User: A tyrosine on a strand marks this site on zinc D-Ala-D-Ala carboxypeptidase, the target of a 66-residue minibinder.

Target: MLLTPNFHLEEFTRTATGLPNVPNREERAELQALAVRVLQPLRDSIGKPVYITSGFRSAAVNRAVGGVAASQHRSGQAADIQVEGMSSMALARRIVALQLPFDQLIEEFGEWVHVSHAPQPRRQQLTAVRRAGRTRYLHGLR

Starting binder: QEELLKYNKKEWKKLAKAFRKFLKKNGLAYATFREKNFLKFLRDTYGVTSEKLARKIWFKFLRDIQ

Computed backbone of the complex, before any changes:
């Protein structure tokens, strides 16, 4: 099911877990809003595929991957993304530079970008790092 | 090692099954398909020690499993 020119619903729902991962009508509407308002404009600007490594997570999938209970992946509002040939920090900064309407934007471990959309976006920017084997969330893209 | 870049869809499906088993065996069953874990899988299972090559394989895997 095509959500935008370059984003199919299936790209948001595939998982490593093998567990059922079927978004309901409201969750699909959230995924479409994320794709239309954030991911498609980003993809158009970069001119290269934006790979979704994690998108929608059912409650079961979210638990299986160690996600927090309040994760925006649970509601179809978030995606973890990469672009080949771009660092995750460069990708995160491109999202900011394009003034895309994100709710939460996290550059995670120098490895991927977590980006979300919500009707009243917070525009929260964080950097996740590992320090002494523990995850720390730093304010801003740094 | 570079032969992984030539995998067809059937070969990628088998590799994806092996990757899931690797995740479970290593206490990573709660992890999604993450680049870091896939690179470790390639190193431990296929002897791919070059990060540059391993990242090429990772993005080809992402592209071809769609």
């Amino acid at each position: 099911m095509l959500l935008t020119p370059n984003f199919h619903l299936e790209e948001f729902t595939r998982t490593a877990t093998g567990l059922p991962n079927v978004p309901n009508r409201e969750e699909r509407a959230e995924l479409q809003a994320l794709a239309v308002r954030v991911l498609q404009p980003l993809r158009d600007s970069i001119g290269k595929p934006v790979y979704i490594t994690s998108g929608f997570r059912s409650a079961a999938v979210n638990r299986a991957v160690g996600g927090v209970a309040a994760s925006q992946h649970r509601s179809g509002q978030a995606a973890d993304i990469q672009v080949e040939g771009m660092s995750s920090m460069a990708l995160a900064r491109r999202i900011v530079a394009l003034q895309l309407p994100f709710d939460q934007l996290i550059e995670e471990f120098g490895e991927w970008v977590h980006v979300s959309h919500a009707p009243q976006p917070r525009r929260q920017q964080l950097t996740a790092v590992r320090r002494a084997g523990r995850t720390r969330y730093l304010h801003g893209l740094r | 090692q570079e032969e992984l870049l030539k995998y067809n869809k059937k070969e990628w499906k088998k590799l994806a099954k092996a990757f899931r088993k690797f995740l479970k065996k290593n206490g990573l069953a709660y992890a999604t398909f993450r680049e870091k874990n896939f690179l470790k899988f390639l190193r431990d299972t296929y002897g791919v020690t070059s990060e540059k090559l391993a990242r090429k394989i990772w993005f080809k895997f992402l592209r071809d499993i769609q």

How are replacements judged?

Advisor: Every structure and outcome here is computed, not measured. Each round is compared with the current lead, the best design so far. Residues are the binder's unless marked as the target's.

User: Up, down, or flat: how does A31E/F59Q/L62R affect binding?

Advisor: Far down, in the prediction. In helix 4, Phe59 and Leu62 rest against target Tyr51, while loop residue Ala31 grazes target Ala16 and Val65. The variant cannot be placed reliably, but polar replacements plausibly spoil the hydrophobic cover over that tyrosine.

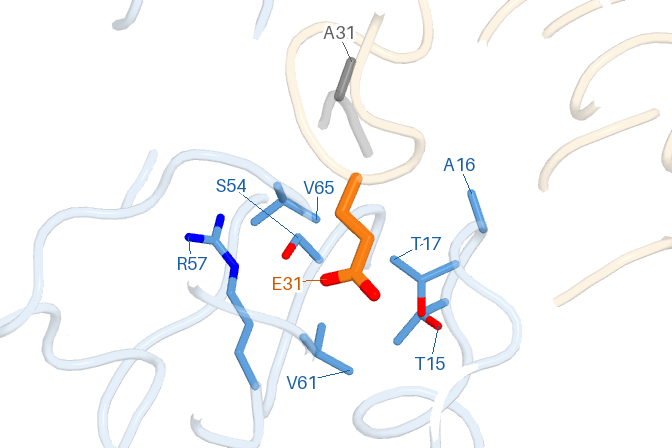
A31E laid onto the earlier pose near target Ser54, Arg57 and Val65, with the old side chain gray, the new orange and the target's residues blue. Throughout, dashed lines are the polar contacts of just the one model drawn; the text follows the consensus of the predictions, so the two can differ.

User: Would T32K/F33Y/W58F be a step backward?

Advisor: Yes, predicted binding worsens. Loop residue Thr32 meets target Ser54 and Val65, Phe33 meets target Ala16, and Trp58 in helix 4 hydrogen-bonds to target Gln82. Phenylalanine cannot make that bond, though an uncertain pose leaves the cause open.

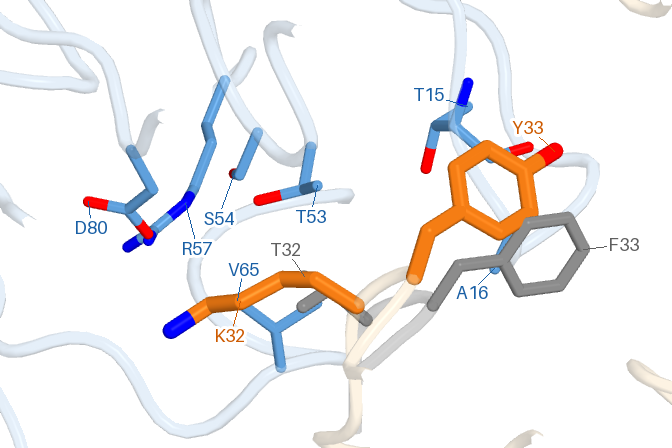
T32K/F33Y near target Ala16, Ser54 and Val65.

User: Does A31D/R63A favour binding or disfavour it?

Advisor: The prediction favours it, making this the current lead. Asp31 only brushes target Ala16, and Ala63 in helix 4 touches target Tyr51 as arginine does. These contacts don't explain the gain.

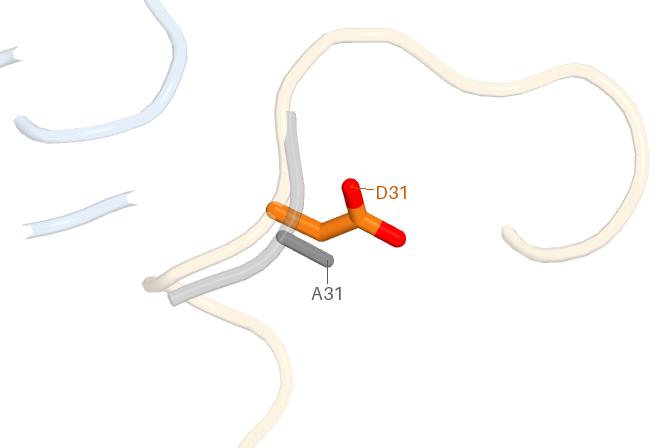
A31D, with no target residue close enough to draw.

User: Sort F59Y/I65Q/Q66Y: stronger binder, weaker binder, or no change?

Advisor: Weaker binder, as modelled. Tyr59 adds a hydrogen bond to target Gln82, while the last two residues keep their contacts with target Arg14, Glu11 and Tyr51. Nothing there accounts for the decline.

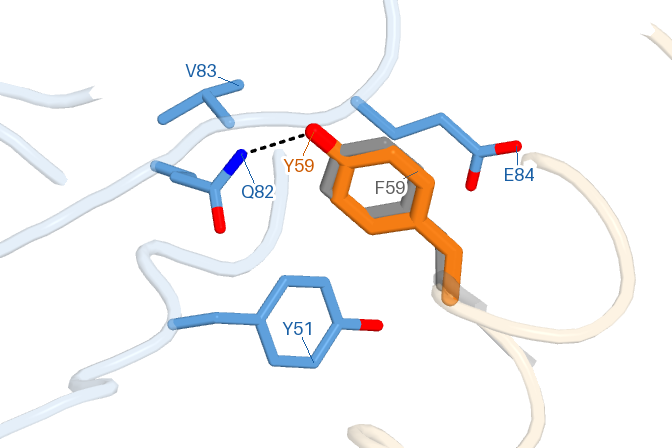
F59Y among target Tyr51, Gln82, Val83 and Glu84.

User: Pick the word for binding with A29P/Y30L/F33D: stronger or weaker?

Advisor: Much weaker, by prediction. In the lead's loop, Ala29 and Tyr30 skim the target, and Phe33 leans on target Ala16. No dependable pose emerges; proline may constrain the loop, or aspartate may suit that nonpolar contact poorly.

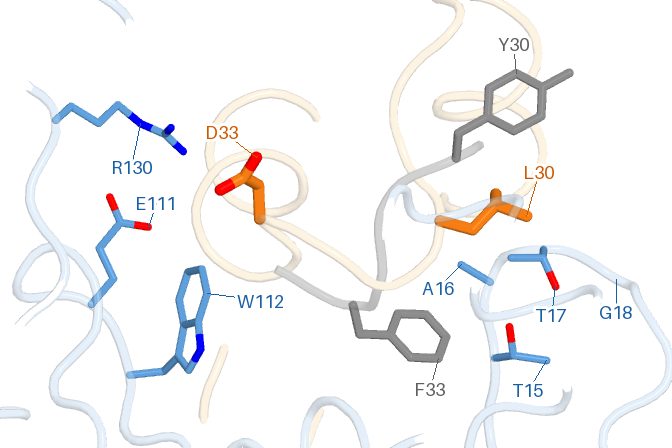
Y30L/F33D laid onto the earlier pose, with target Ala16, Thr17 and Trp112.

User: Would R20Y/K24R/K36R strengthen the grip?

Advisor: No, predicted binding stays roughly where it is. In helix 2, Tyr20 settles against target Ala16, which Arg24 just reaches and Phe33 leaves. Arg36 in helix 3 turns a faint contact with target Glu111 into a salt bridge but nears positively charged target Arg130, so gains and losses may cancel.

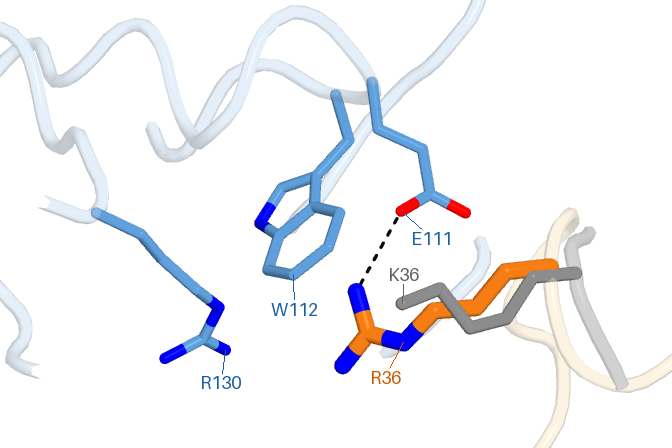
K36R beside target Glu111, Trp112 and Arg130.

User: Is binding up, down, or flat with R20Y/T32G/F33L?

Advisor: Up, as computed, and this becomes the current lead. Tyr20 reaches target Ala16, while position 33 leaves that alanine for target Thr53, pairing backbone to backbone. Gly32 gives up threonine's contact with target Val65, but its flexibility may permit that pairing.

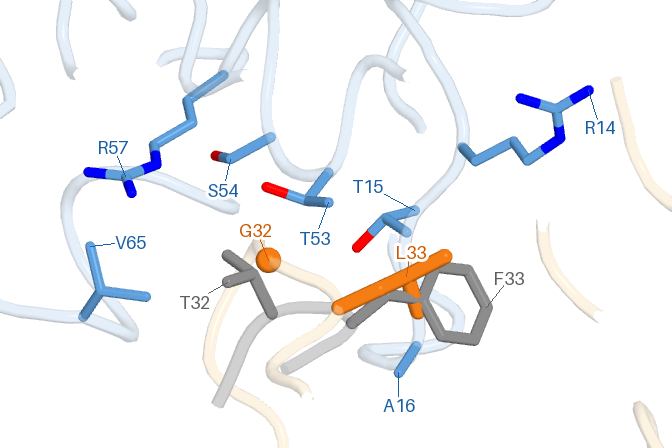
T32G/F33L near target Ala16, Thr53 and Ser54.

User: Would N8T/Y30L/D64N set the binder back?

Advisor: No, it is a large predicted step forward and becomes the current lead. Position 30 moves from target Val65 to target Ala16 and Thr17, and Lys24 gains a hydrogen bond to that alanine's backbone. Positions 8 and 64 make no lasting target contact, so leucine's fit is the likeliest explanation, although it is not isolated and also appears in the unfavourable A29P/Y30L/F33D.

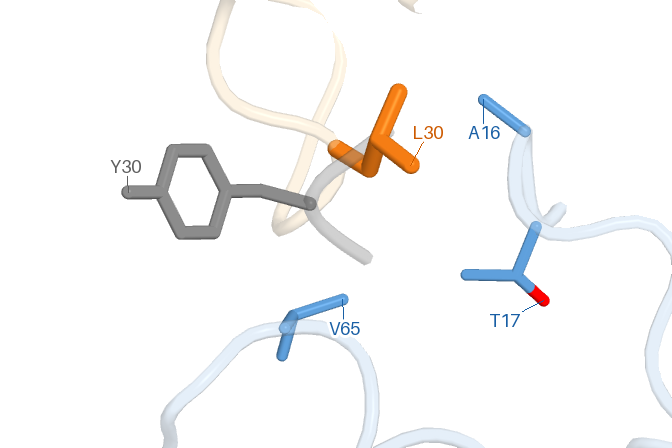
Y30L beside target Ala16, Thr17 and Val65.

User: Is binding favoured or disfavoured by D31E/L33E?

Advisor: Strongly disfavoured, in the prediction. Glu31 and Glu33 form salt bridges with target Arg57 and Arg130, respectively. These apparently cannot replace Leu33's pairing with target Thr53 and the backbone hydrogen bonds that now link Asp31 with target Ser54 and Arg57.

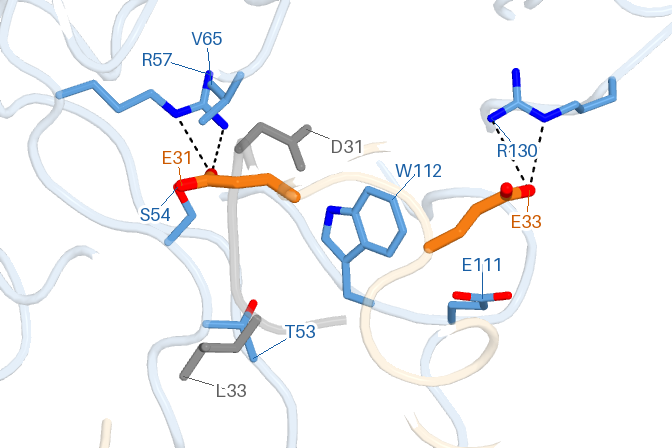
D31E/L33E with target Thr53, Ser54, Arg57 and Arg130.

User: Where does Y20E/L33Y belong: stronger, weaker, or no change?

Advisor: No change is predicted, so the lead stays. Glu20 still touches target Ala16, and Tyr33 keeps the backbone bond to target Thr53 while its ring meets target Arg14. That bond may matter more than leucine itself.

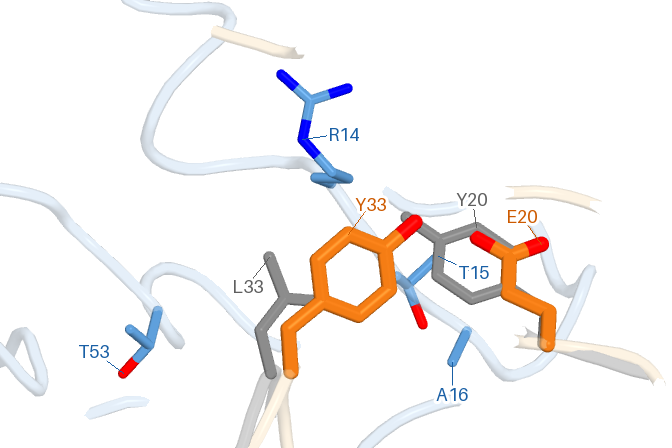
Y20E/L33Y near target Arg14, Ala16 and Thr53.

User: Stronger or weaker with L30E/L33S/F59V?

Advisor: Far weaker binding is expected. The lead sets Leu30 against target Ala16, Leu33 against target Thr53, and Phe59 across target Tyr51, Val83 and Glu84. The variant's placement is uncertain, but charged or smaller side chains probably sacrifice hydrophobic packing.

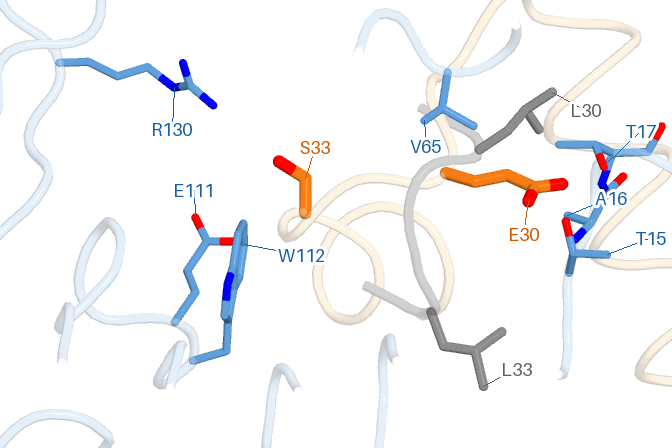
L30E/L33S laid onto the earlier pose, with target Ala16, Thr17 and Trp112.

User: Would E35K/F59L tighten the binder's hold?

Advisor: No, it greatly weakens the modelled grip. Position 35 in helix 3 trades a hydrogen bond to target Gln82 for a salt bridge with target Glu84. Leu59 retains only target Tyr51 and the binder shifts, suggesting that the ring or the lost bond helps seat it.

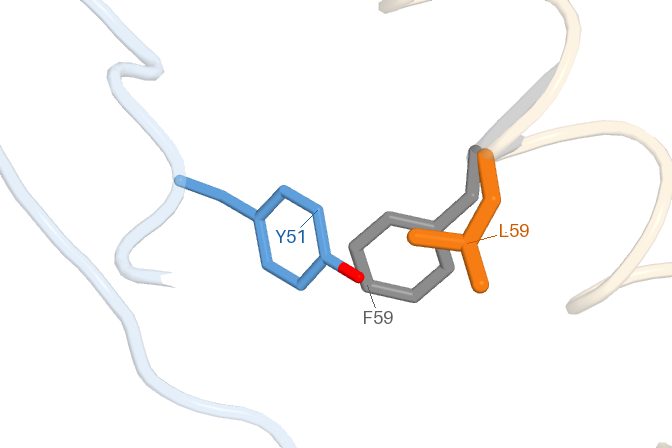
F59L beside target Tyr51, with the old binder laid onto the new pose.

User: Does D31Q/R34E/K36Y send binding up, down, or leave it flat?

Advisor: Sharply down, by prediction. In the lead, loop residue Arg34 forms a salt bridge with target Asp80, as Lys36 does with target Glu111. No trustworthy pose results, but Glu34 could repel that aspartate, Tyr36 lacks the charge, and Gln31 may disturb Asp31's hydrogen bonds.

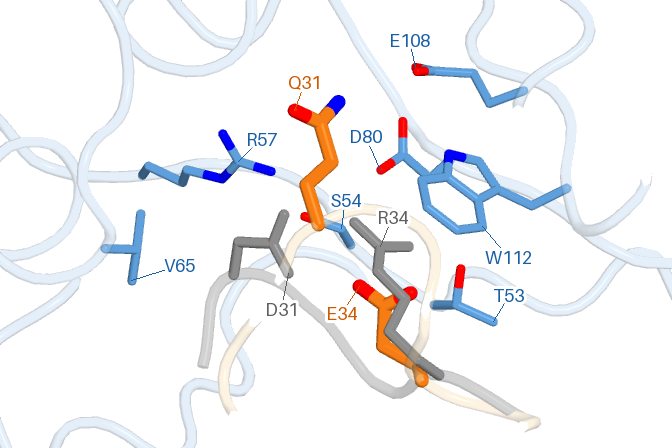
D31Q/R34E laid onto the earlier pose, near target Arg57, Asp80 and Trp112.

User: Is K24D/L30D/L33Y a step backward?

Advisor: Yes, computed binding worsens greatly. Asp24 loses lysine's bond to the backbone of target Ala16, and Asp30 only skims the patch leucine covers. Since Tyr33 is tolerated in Y20E/L33Y, the aspartates are the likelier cause.

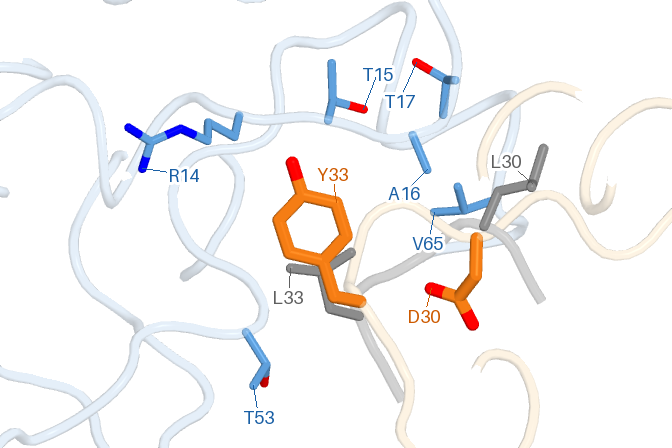
L30D/L33Y near target Arg14, Ala16, Thr17 and Thr53.

User: Does R34M/I65L/Q66I favour binding or disfavour it?

Advisor: The prediction heavily disfavours it. Met34 loses arginine's contacts with target Asp80, Thr53 and Trp112. Leu65 drops a backbone hydrogen bond with target Arg14, and Ile66 exchanges target Tyr51 for target His8. Losing the salt bridge plausibly contributes.

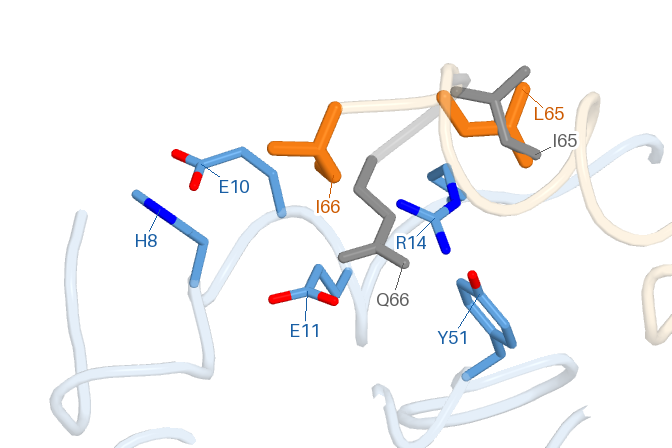
I65L/Q66I near target His8, Glu11 and Arg14.

User: Which bin takes D31F/K36Y/I65E: stronger, weaker, or no change?

Advisor: A much weaker binder, as modelled. Phe31 still touches target Val65 but loses the bonds with target Ser54 and Arg57, and Tyr36 forfeits the salt bridge to target Glu111. Glu65's new bridge to target Arg14 apparently cannot compensate.

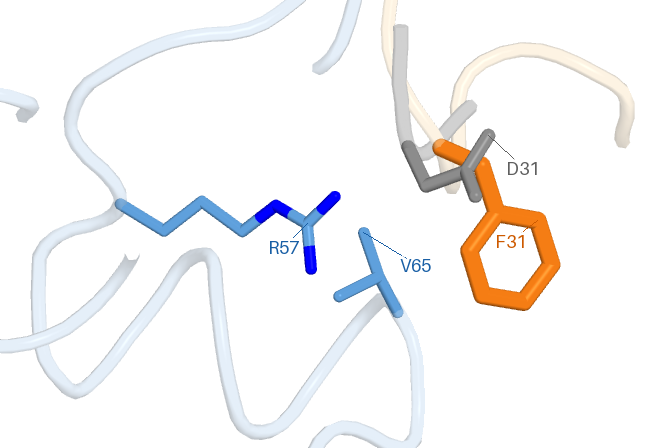
D31F beside target Arg57 and Val65.

User: Which word fits L23N/F59Y/A63R: stronger or weaker?

Advisor: Neither; predicted binding is about equal. Tyr59 hydrogen-bonds to target Gln82, and Arg63 adds a salt bridge with target Glu84. In helix 2, Asn23 loses a faint contact with target Ala16 and Lys24 loses its bond there, perhaps offsetting those gains.

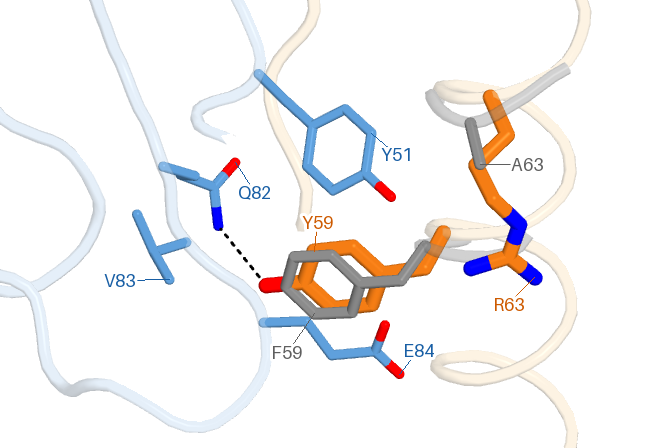
F59Y/A63R with target Tyr51, Gln82 and Glu84.

User: Which design is best overall?

Advisor: The one carrying N8T/R20Y/Y30L/A31D/T32G/F33L/R63A/D64N, with a confidently modelled interface and far better predicted binding than the start.

Final binder: QEELLKYTKKEWKKLAKAFYKFLKKNGLALDGLREKNFLKFLRDTYGVTSEKLARKIWFKFLANIQ

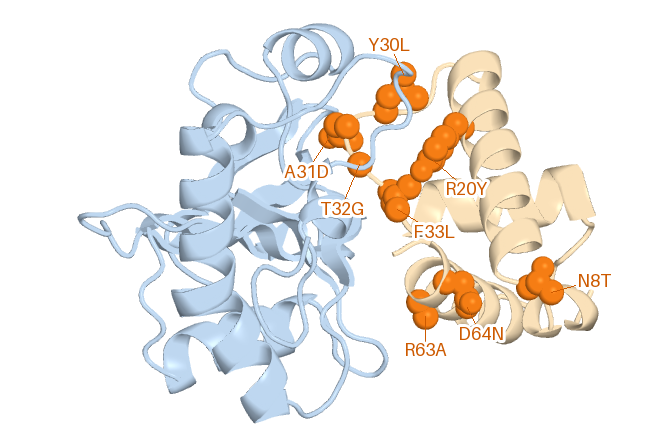
The final complex, with the target pale blue, the binder pale orange and side chains that differ from the start as orange spheres.

User: What does this target want from a binder?

Advisor: Replacements come in groups, so individual preferences are inferences. In the binder's central loop, the predictions favour leucine at 30 against target Ala16 and Thr17, aspartate at 31 by target Ser54 and Arg57, and glycine at 32 followed by leucine or tyrosine, whose backbone pairs with target Thr53. They also favour Arg34 facing target Asp80, a positive residue at 36 facing target Glu111, and Lys24 near target Ala16.

Around target Tyr51, they favour an aromatic ring at 59 and hydrophobic Leu62, with Glu35 and Trp58 bonding to target Gln82 and Ile65 against target Arg14. They discourage acidic residues at 30 or 33, side chains larger than aspartate at 31, nonaromatic ones at 59, and new salt bridges gained at the expense of packing or backbone hydrogen bonds.